The target is a type II toxin-antitoxin system RelE/ParE family toxin from an unclassified Reichenbachiella.

Target sequence: MALQVNWSPLAQDKRKSILAFWIENNGDHSYSLKFNSLFKEATTQLSKFPYIGRPSDIPGVRIKIVRDYLLFYEDTKFTIEILTIWDSRQDPTNLKIDS

Starting nanobody, numbered sequentially along the chain: QVQLVESGGGLVQAGGSLRLSCAASGNIFIILQGGWYRQTPGSQRELVATIGPGTKGEAGNTNYVDSVKGRFTISGDNAKNTVYLQMSSLKPEDTAVYYCNLIALNRRTREEYSYWGQGTQVTVSS

Here is the predicted structure of the unmutated complex.
Amino acid sequence: MALQVNWSPLAQDKRKSILAFWIENNGDHSYSLKFNSLFKEATTQLSKFPYIGRPSDIPGVRIKIVRDYLLFYEDTKFTIEILTIWDSRQDPTNLKIDS
Amino acid sequence: QVQLVESGGGLVQAGGSLRLSCAASGNIFIILQGGWYRQTPGSQRELVATIGPGTKGEAGNTNYVDSVKGRFTISGDNAKNTVYLQMSSLKPEDTAVYYCNLIALNRRTREEYSYWGQGTQVTVSS
């Protein structure tokens, strides 16, 4: 029986921002639809096989890699909790710092 | 409120080495990115190095500003909520106040925050 997948409010916002970014940068919905499907496939897989994500340095927290995105999650007896999404390609050398 | 504690700064002669440490209080965080920044009087704070999230046994992706590549190494230890900057072959131009930055998920609140240290002075004499 597959575990229930719960998205934190933060993770939902991150997913929405990722999908919106691809619509804006591509000028159409093709990559946005592709990533939406990839996230759905990944979480469906986690619901059936909670251990397939790589263990993080934090006990109980695992990472599922989806292309260049890292889904941080933890499992309970009954649920998969999606904590956040991190973009592994973020280049900090271009970040501006407010003073 | 979370507080970051930087240590390891000080006075060193050119060509020398220092190791900076930045530790967050508590252990309820998942560190998503660690970073070191530096600032001289009258200038904006400049990025030095960052490290992304790692998996168990594998370090996260690192990035460096060109002026420190090959001389500085950033590393992290999520079990200790600590990020390090190993500085070697130091030059007078590296003299600055160094600030630690952590982007971390609070596991209790499920919210992501950016935290800054108070800064530690590094002075490299010629």

All structures and binding effects here are computed predictions, and none is an experimental measurement.

Do F29Y, I30R and E112T together sacrifice binding strength? Yes, predicted strength drops. In CDR1, the nanobody's Ile30 rests against target Ile58, Val61 and Phe72. Arginine trades that hydrophobic fit for a salt bridge to target Glu74 and a hydrogen bond to the Pro59 backbone. Tyr29 finds no steady partner, and Thr112 in CDR3 lacks the glutamate's salt bridge to target Lys14. The pose shifts, pulling the nanobody's Leu32 off target Phe72, Thr84 and Trp86.

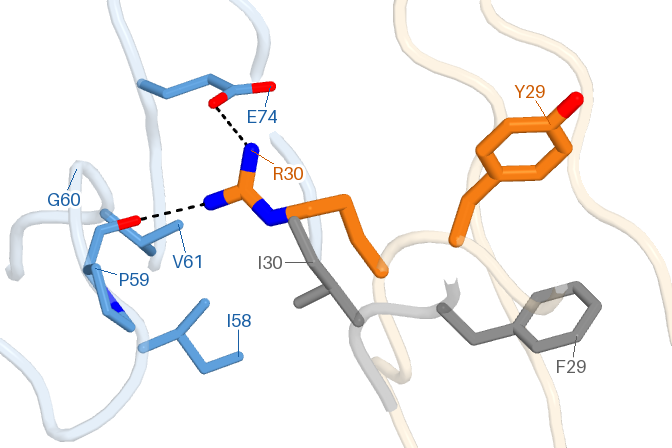
I30R and F29Y near target Ile58, Val61 and Glu74, with the old binder laid onto the new pose, old side chains gray, new ones orange and target residues blue. Here and below, any dashes link polar atoms that lie close in one sampled model; some don't hold up in repeat predictions, and the text doesn't count them.

How does a variant with L32G and T55I compare with the current lead, still the starting design? It probably falls far short. No reliable pose emerges, so there are no new contacts to read. Glycine removes the CDR1 side chain that covers target Phe72, Thr84 and Trp86, a plausible cause, though Thr55 in CDR2, beside target Arg54, changes too.

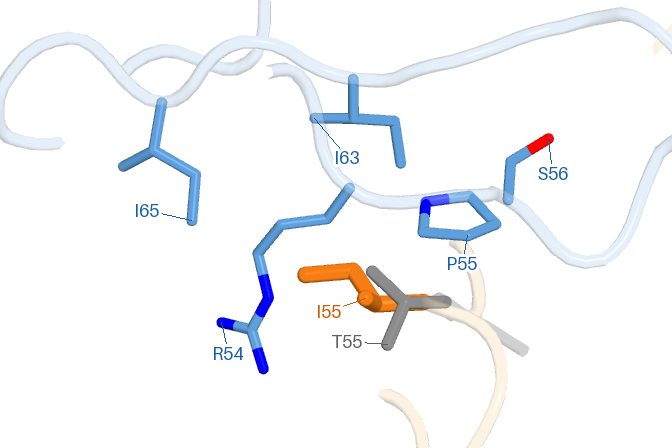
T55I near target Arg54, Ile63 and Ile65.

Quick check on I30L, L32V and K56R: gain, loss or wash? A predicted loss. Leu30 misses target Val61, and the shorter Val32 keeps Trp86 but reaches neither Phe72 nor Thr84. In CDR2, Arg56 holds the same backbone hydrogen bond to target Pro55 as lysine does. Thinner hydrophobic coverage may be the problem, along with lost CDR3 salt bridges to target Glu74 and Glu81.

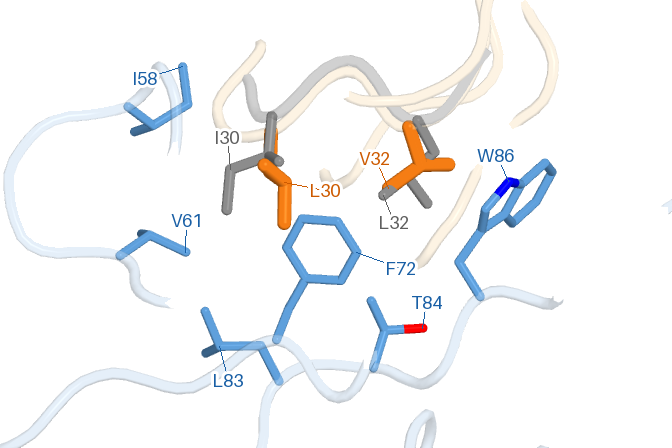
I30L and L32V among target Ile58, Val61, Phe72, Thr84 and Trp86.

True or false: a variant with G54A and E111Q binds about as well as the current lead? False; it is predicted to bind better. The direct contacts hardly explain why: Ala54 in CDR2 only grazes target Asp57 and Ile63, and Gln111 in CDR3, like the glutamate before it, just brushes Leu10. Elsewhere, new hydrogen bonds link the nanobody's Asn61 to the target's Ser88 backbone, and its Glu112 to target Thr84. Both replacements carry forward.

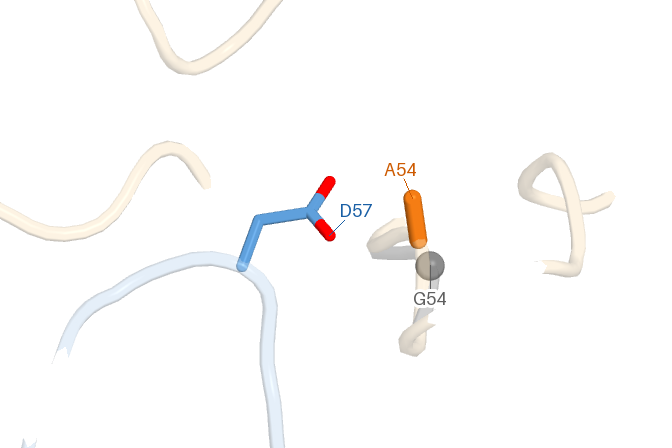
G54A beside target Asp57.

Does pairing Q33Y with E112H cost binding strength? Yes, and the predicted cost is large. Tyr33 in CDR1 meets target Trp86 and Pro92, just as glutamine does. His112 keeps the contacts with target Leu10 and Thr84 and adds Trp86, but forms no salt bridge with Lys14. The missing negative charge is a reasonable suspect, although the bulkier tyrosine could contribute.

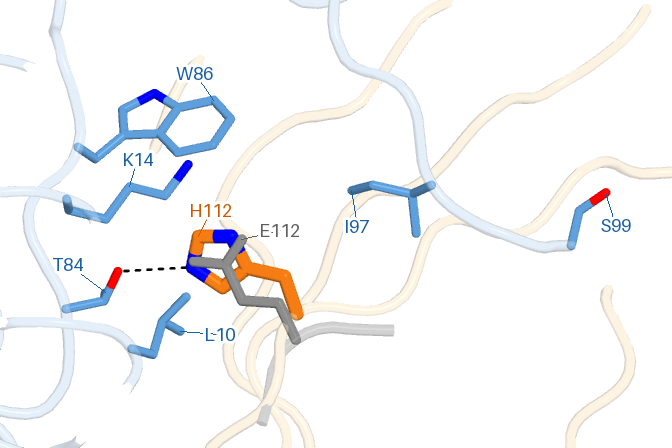
E112H near target Leu10, Lys14, Thr84 and Trp86.

Where do A54V and T55I leave the binder relative to the current lead? Probably level with it. Val54 still only skims the target, and Ile55 leans on target Arg54 without the hydrogen bond that threonine offers. That bond therefore looks dispensable, and this tolerance of isoleucine points to L32G as the likelier trouble in the earlier pairing. Neither replacement is kept.

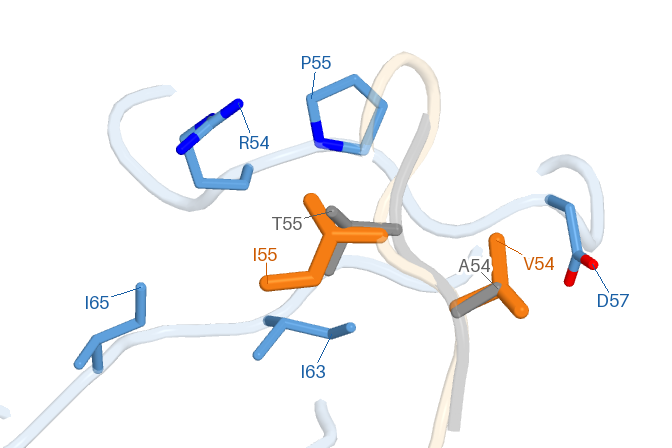
T55I and A54V near target Arg54, Asp57, Ile63 and Ile65.

Are R107D and S114G, both in CDR3, a gain, a loss or a wash? A wash, by prediction. Arg107 touches target Ile58 and Val61, hydrogen-bonds to the Pro59 backbone and pairs with Glu74, while aspartate makes no lasting contact. Possibly in compensation, the nanobody's Phe29 settles against target Ile58 and Val61, and Gly114 forms a backbone hydrogen bond with target Lys96. The lead stays, but Arg107 seems less important than its contacts suggest.

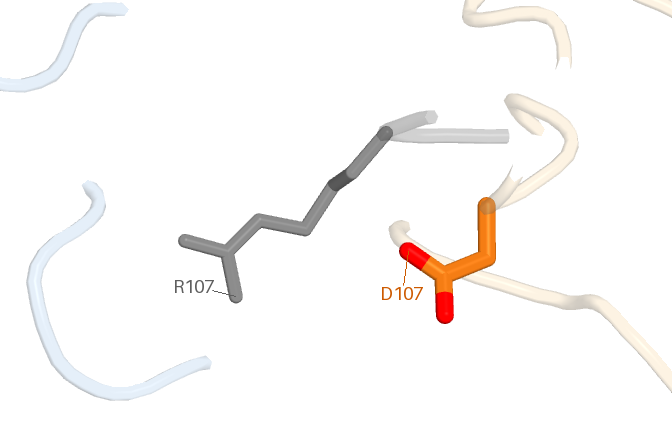
R107D, with the old binder laid onto the new pose and no target residue close enough to draw.

Is it true that a variant with T50I, R110Y and E112N binds about like the current lead? No; it is expected to bind far worse. Ile50 in CDR2 simply inherits threonine's contact with target Pro92. Tyr110 stays against target Leu83 but gives up arginine's salt bridges to Glu74 and Glu81, while Asn112 keeps Leu10 and loses Lys14 and Thr84. Removing CDR3 charges that complement the target probably accounts for much of the decline.

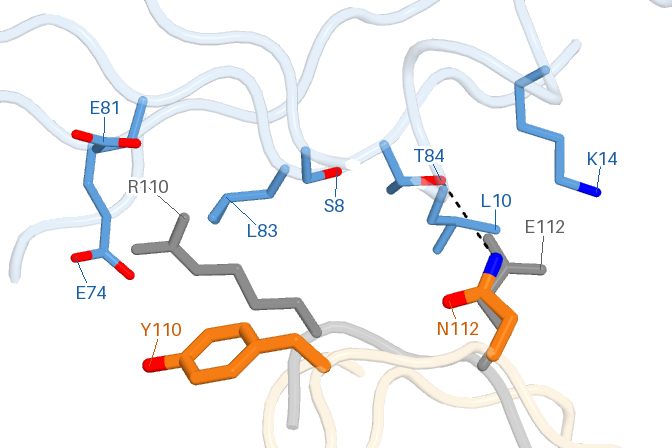
R110Y and E112N near target Leu10, Lys14, Glu74, Glu81 and Leu83.

Do L32M and L105I give up binding strength? No, predicted strength improves. Met32 covers the same target Phe72, Thr84 and Trp86 as leucine. In CDR3, Ile105 branches closer to the backbone and swaps target Leu83 for Leu10 and Thr84. The nanobody's Phe29 now lies against target Ile58, Val61 and Leu83, as its Arg107 withdraws from Ile58 and Val61. This hydrophobic reshuffle may explain the gain, and both replacements join the lead.

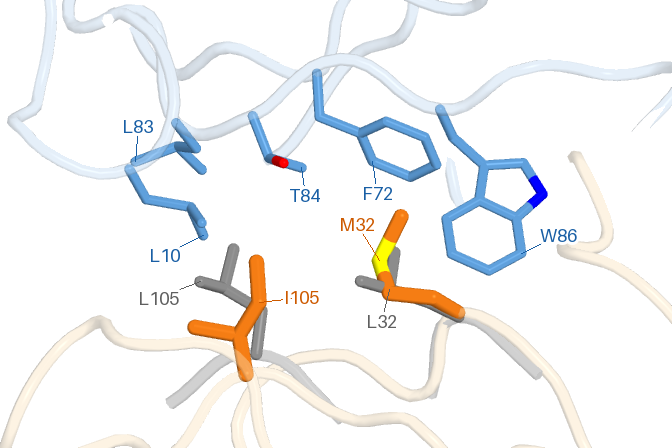
L32M and L105I among target Leu10, Phe72, Leu83, Thr84 and Trp86.

How do T50R, T55M and S114P fare against the current lead? They probably underperform it. Arg50 reaches target Pro92, where threonine has no steady contact in this lead, and Met55 extends beyond target Arg54 to Ile63 and Ile65. Pro114 drops serine's faint contacts, and the nanobody's Phe29 leaves target Ile58. With so much added contact, the decline has no obvious explanation.

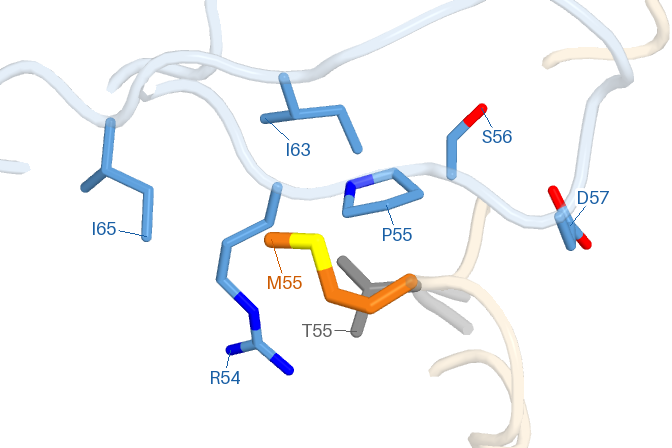
T55M near target Arg54, Ile63 and Ile65.

Gain, loss or wash for M32L, I105V and S114P? A large predicted loss. Leu32 and Val105 touch the same target residues as their predecessors, and Pro114 has no steady partner. The clearest loss is indirect: the nanobody's Phe29 comes away from target Ile58, Val61 and Leu83. The smaller valine may support that arrangement less well, but this variant cannot isolate it.

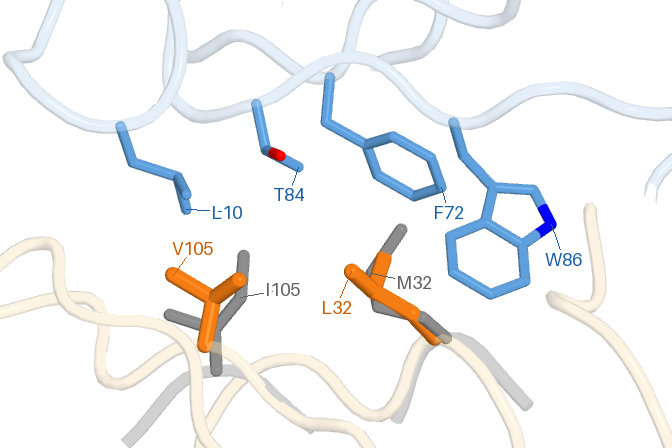
M32L and I105V near target Leu10, Phe72, Thr84 and Trp86.

True or false: with only T50R and T55M, binding roughly equals the current lead's? False; the modelled binding is worse. Arg50 again reaches target Pro92, and Met55 again adds Ile63 and Ile65. However, the pose shifts and the nanobody's Phe29 loses target Ile58, Val61 and Leu83. In this background the pair sets the design back even without S114P, perhaps because CDR2 gains contact at CDR1's expense.

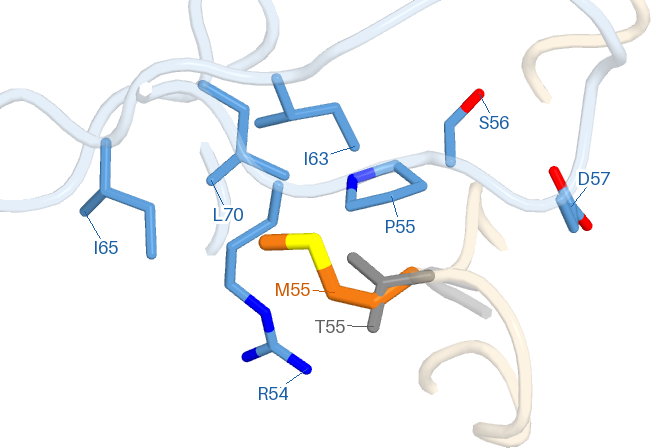
T55M with target Arg54, Ile63, Ile65 and Leu70.

Is strength sacrificed by M32G, K56W and E58D? Yes, predicted binding falls sharply, and the complex cannot be placed with confidence. Glycine again strips away the side chain facing target Phe72 and Trp86. In CDR2, a bulky tryptophan replaces the lysine beside target Pro55, and aspartate shortens the side chain that pairs with target Arg54. Any of these could hurt, though both Gly32 variants share this fate.

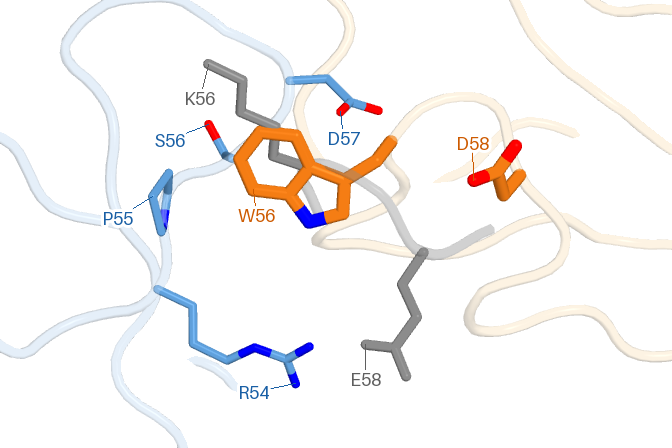
K56W and E58D near target Arg54, Pro55, Ser56 and Asp57.

How does a variant carrying Q33Y, R110Q and E112L measure up to the current lead? It probably does far worse, and its pose is too uncertain to interpret. The replacements put a large ring where Gln33 meets target Trp86 and remove the charges that pair with target Glu74 and Lys14. This fits the earlier signs that CDR3 benefits from those salt bridges, without clearing the tyrosine.

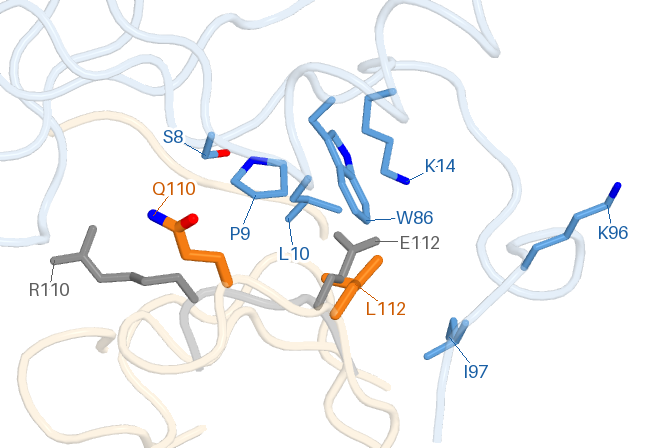
E112L and R110Q, with target Leu10, Lys14 and Trp86 among the residues drawn.

What about M32L, T55M and S114P: gain, loss or wash? A predicted gain. Leu32 retains target Phe72, Thr84 and Trp86, while Met55 adds the hydrophobic Ile63 and Ile65, this time with the nanobody's Phe29 staying put. Pro114 makes no steady contact, though framework Arg45 picks up target Ile97. Each replacement has appeared in a losing variant, so context evidently matters. All three enter the lead.

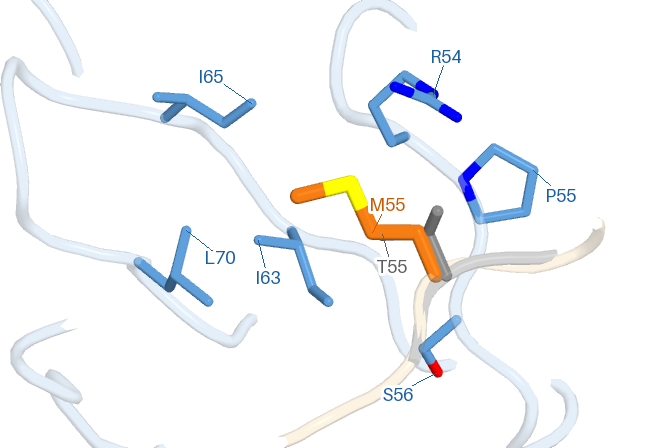
T55M beside target Arg54, Ile63, Ile65 and Leu70.

Would it be true to say that F29Y with L32Y leaves binding about equal? No; predicted binding is much worse. Tyr29 hydrogen-bonds to target Glu74 but abandons Ile58 and Val61. Tyr32 hydrogen-bonds to target Thr84 but loses Phe72, and the nanobody's Gln33 and Ile103 both part from target Trp86. The new polar bonds seem poor payment for disturbing a hydrophobic surface.

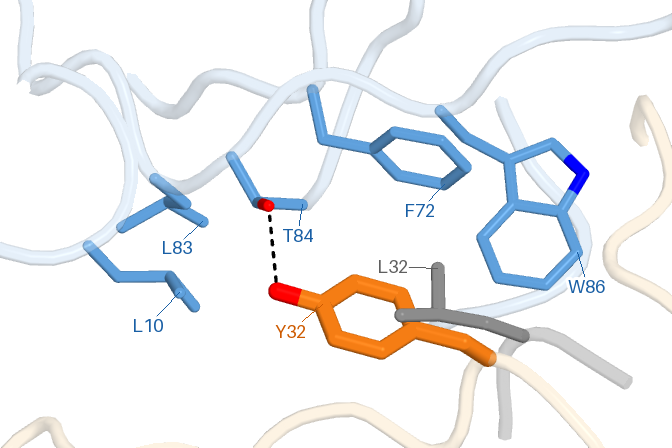
L32Y among target Phe72, Leu83, Thr84 and Trp86.

Do F29G, I30R and I105L weaken binding? Yes, by a wide predicted margin. Gly29 has no ring to lay against target Ile58, Val61 and Leu83. Arg30 again pairs with target Glu74 while giving up Val61 and Phe72, and Leu105 leaves Leu10 and Thr84 for glancing contacts. The nanobody adopts a different pose, plausibly because several hydrophobic anchors go at once.

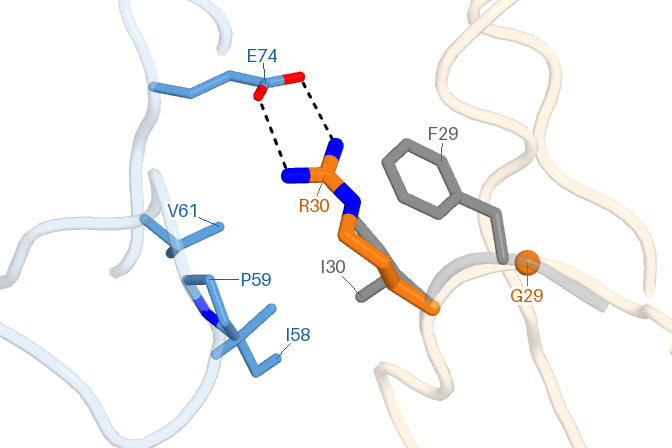
I30R and F29G near target Ile58, Val61 and Glu74, with the old binder laid onto the new pose.

How do Q33N, T50R and R107H compare with the current lead? They probably outperform it. The compact Asn33 keeps target Trp86, and Arg50 reaches Leu95 as well as Pro92. Position 107 has no steady contact before or after. The nanobody's Asn101 also gains a hydrogen bond to the target's Ile97 backbone. A closer fit along this target loop may be the benefit, though Arg50 has appeared in losing variants and cannot take sole credit. All three are kept.

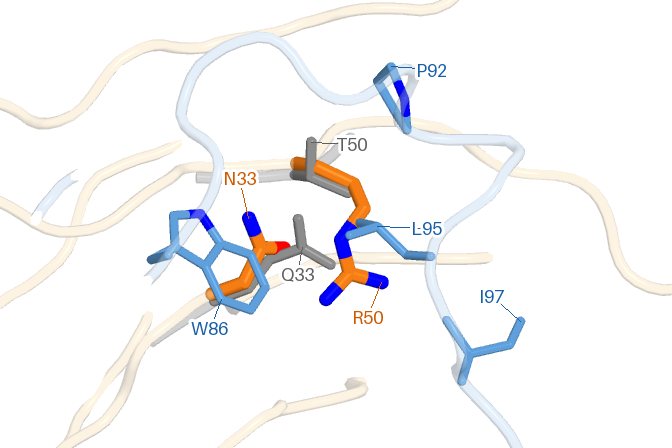
Q33N and T50R near target Trp86, Pro92, Leu95 and Ile97.

That variant is the best overall, with a confidently modelled interface and predicted binding far better than the start. It carries Q33N, T50R, G54A, T55M, L105I, R107H, E111Q and S114P.

Final sequence: QVQLVESGGGLVQAGGSLRLSCAASGNIFIILNGGWYRQTPGSQRELVARIGPAMKGEAGNTNYVDSVKGRFTISGDNAKNTVYLQMSSLKPEDTAVYYCNLIAINHRTRQEYPYWGQGTQVTVSS

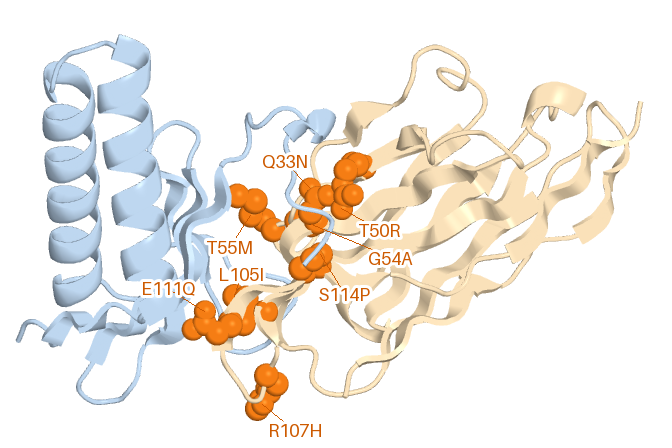
The whole final complex, with the target pale blue, the binder pale orange and side chains that differ from the start as orange spheres.

The predictions favor broad hydrophobic coverage of the target's Ile58, Val61, Phe72, Leu83 and Trp86. The nanobody supplies it with Phe29, Ile30 and leucine or methionine at position 32, helped by Pro53 and Ile103, with a compact amide at position 33 beside target Trp86. Its Ile105 extends that coverage to target Leu10 and Thr84, and its Met55 to target Ile63 and Ile65.

They also favor keeping complementary charges: nanobody Glu112 against target Lys14, Arg110 against target Glu74 and, on thinner evidence, Glu58 against target Arg54. In the final model, the nanobody's Arg50, Asn101, Pro114 and Trp116 line the target's tail between Pro92 and Ser99, while position 107 appears tolerant.

The things to avoid are glycine or tyrosine at positions 29 and 32, valine at 32 or 105, arginine at 30, tyrosine at 33, and loss of charge at 110 or 112. These were all tested alongside other replacements, so they are patterns rather than isolated effects. Throughout, the predictions tend to reward extra contact only when the hydrophobic fit of CDR1 survives.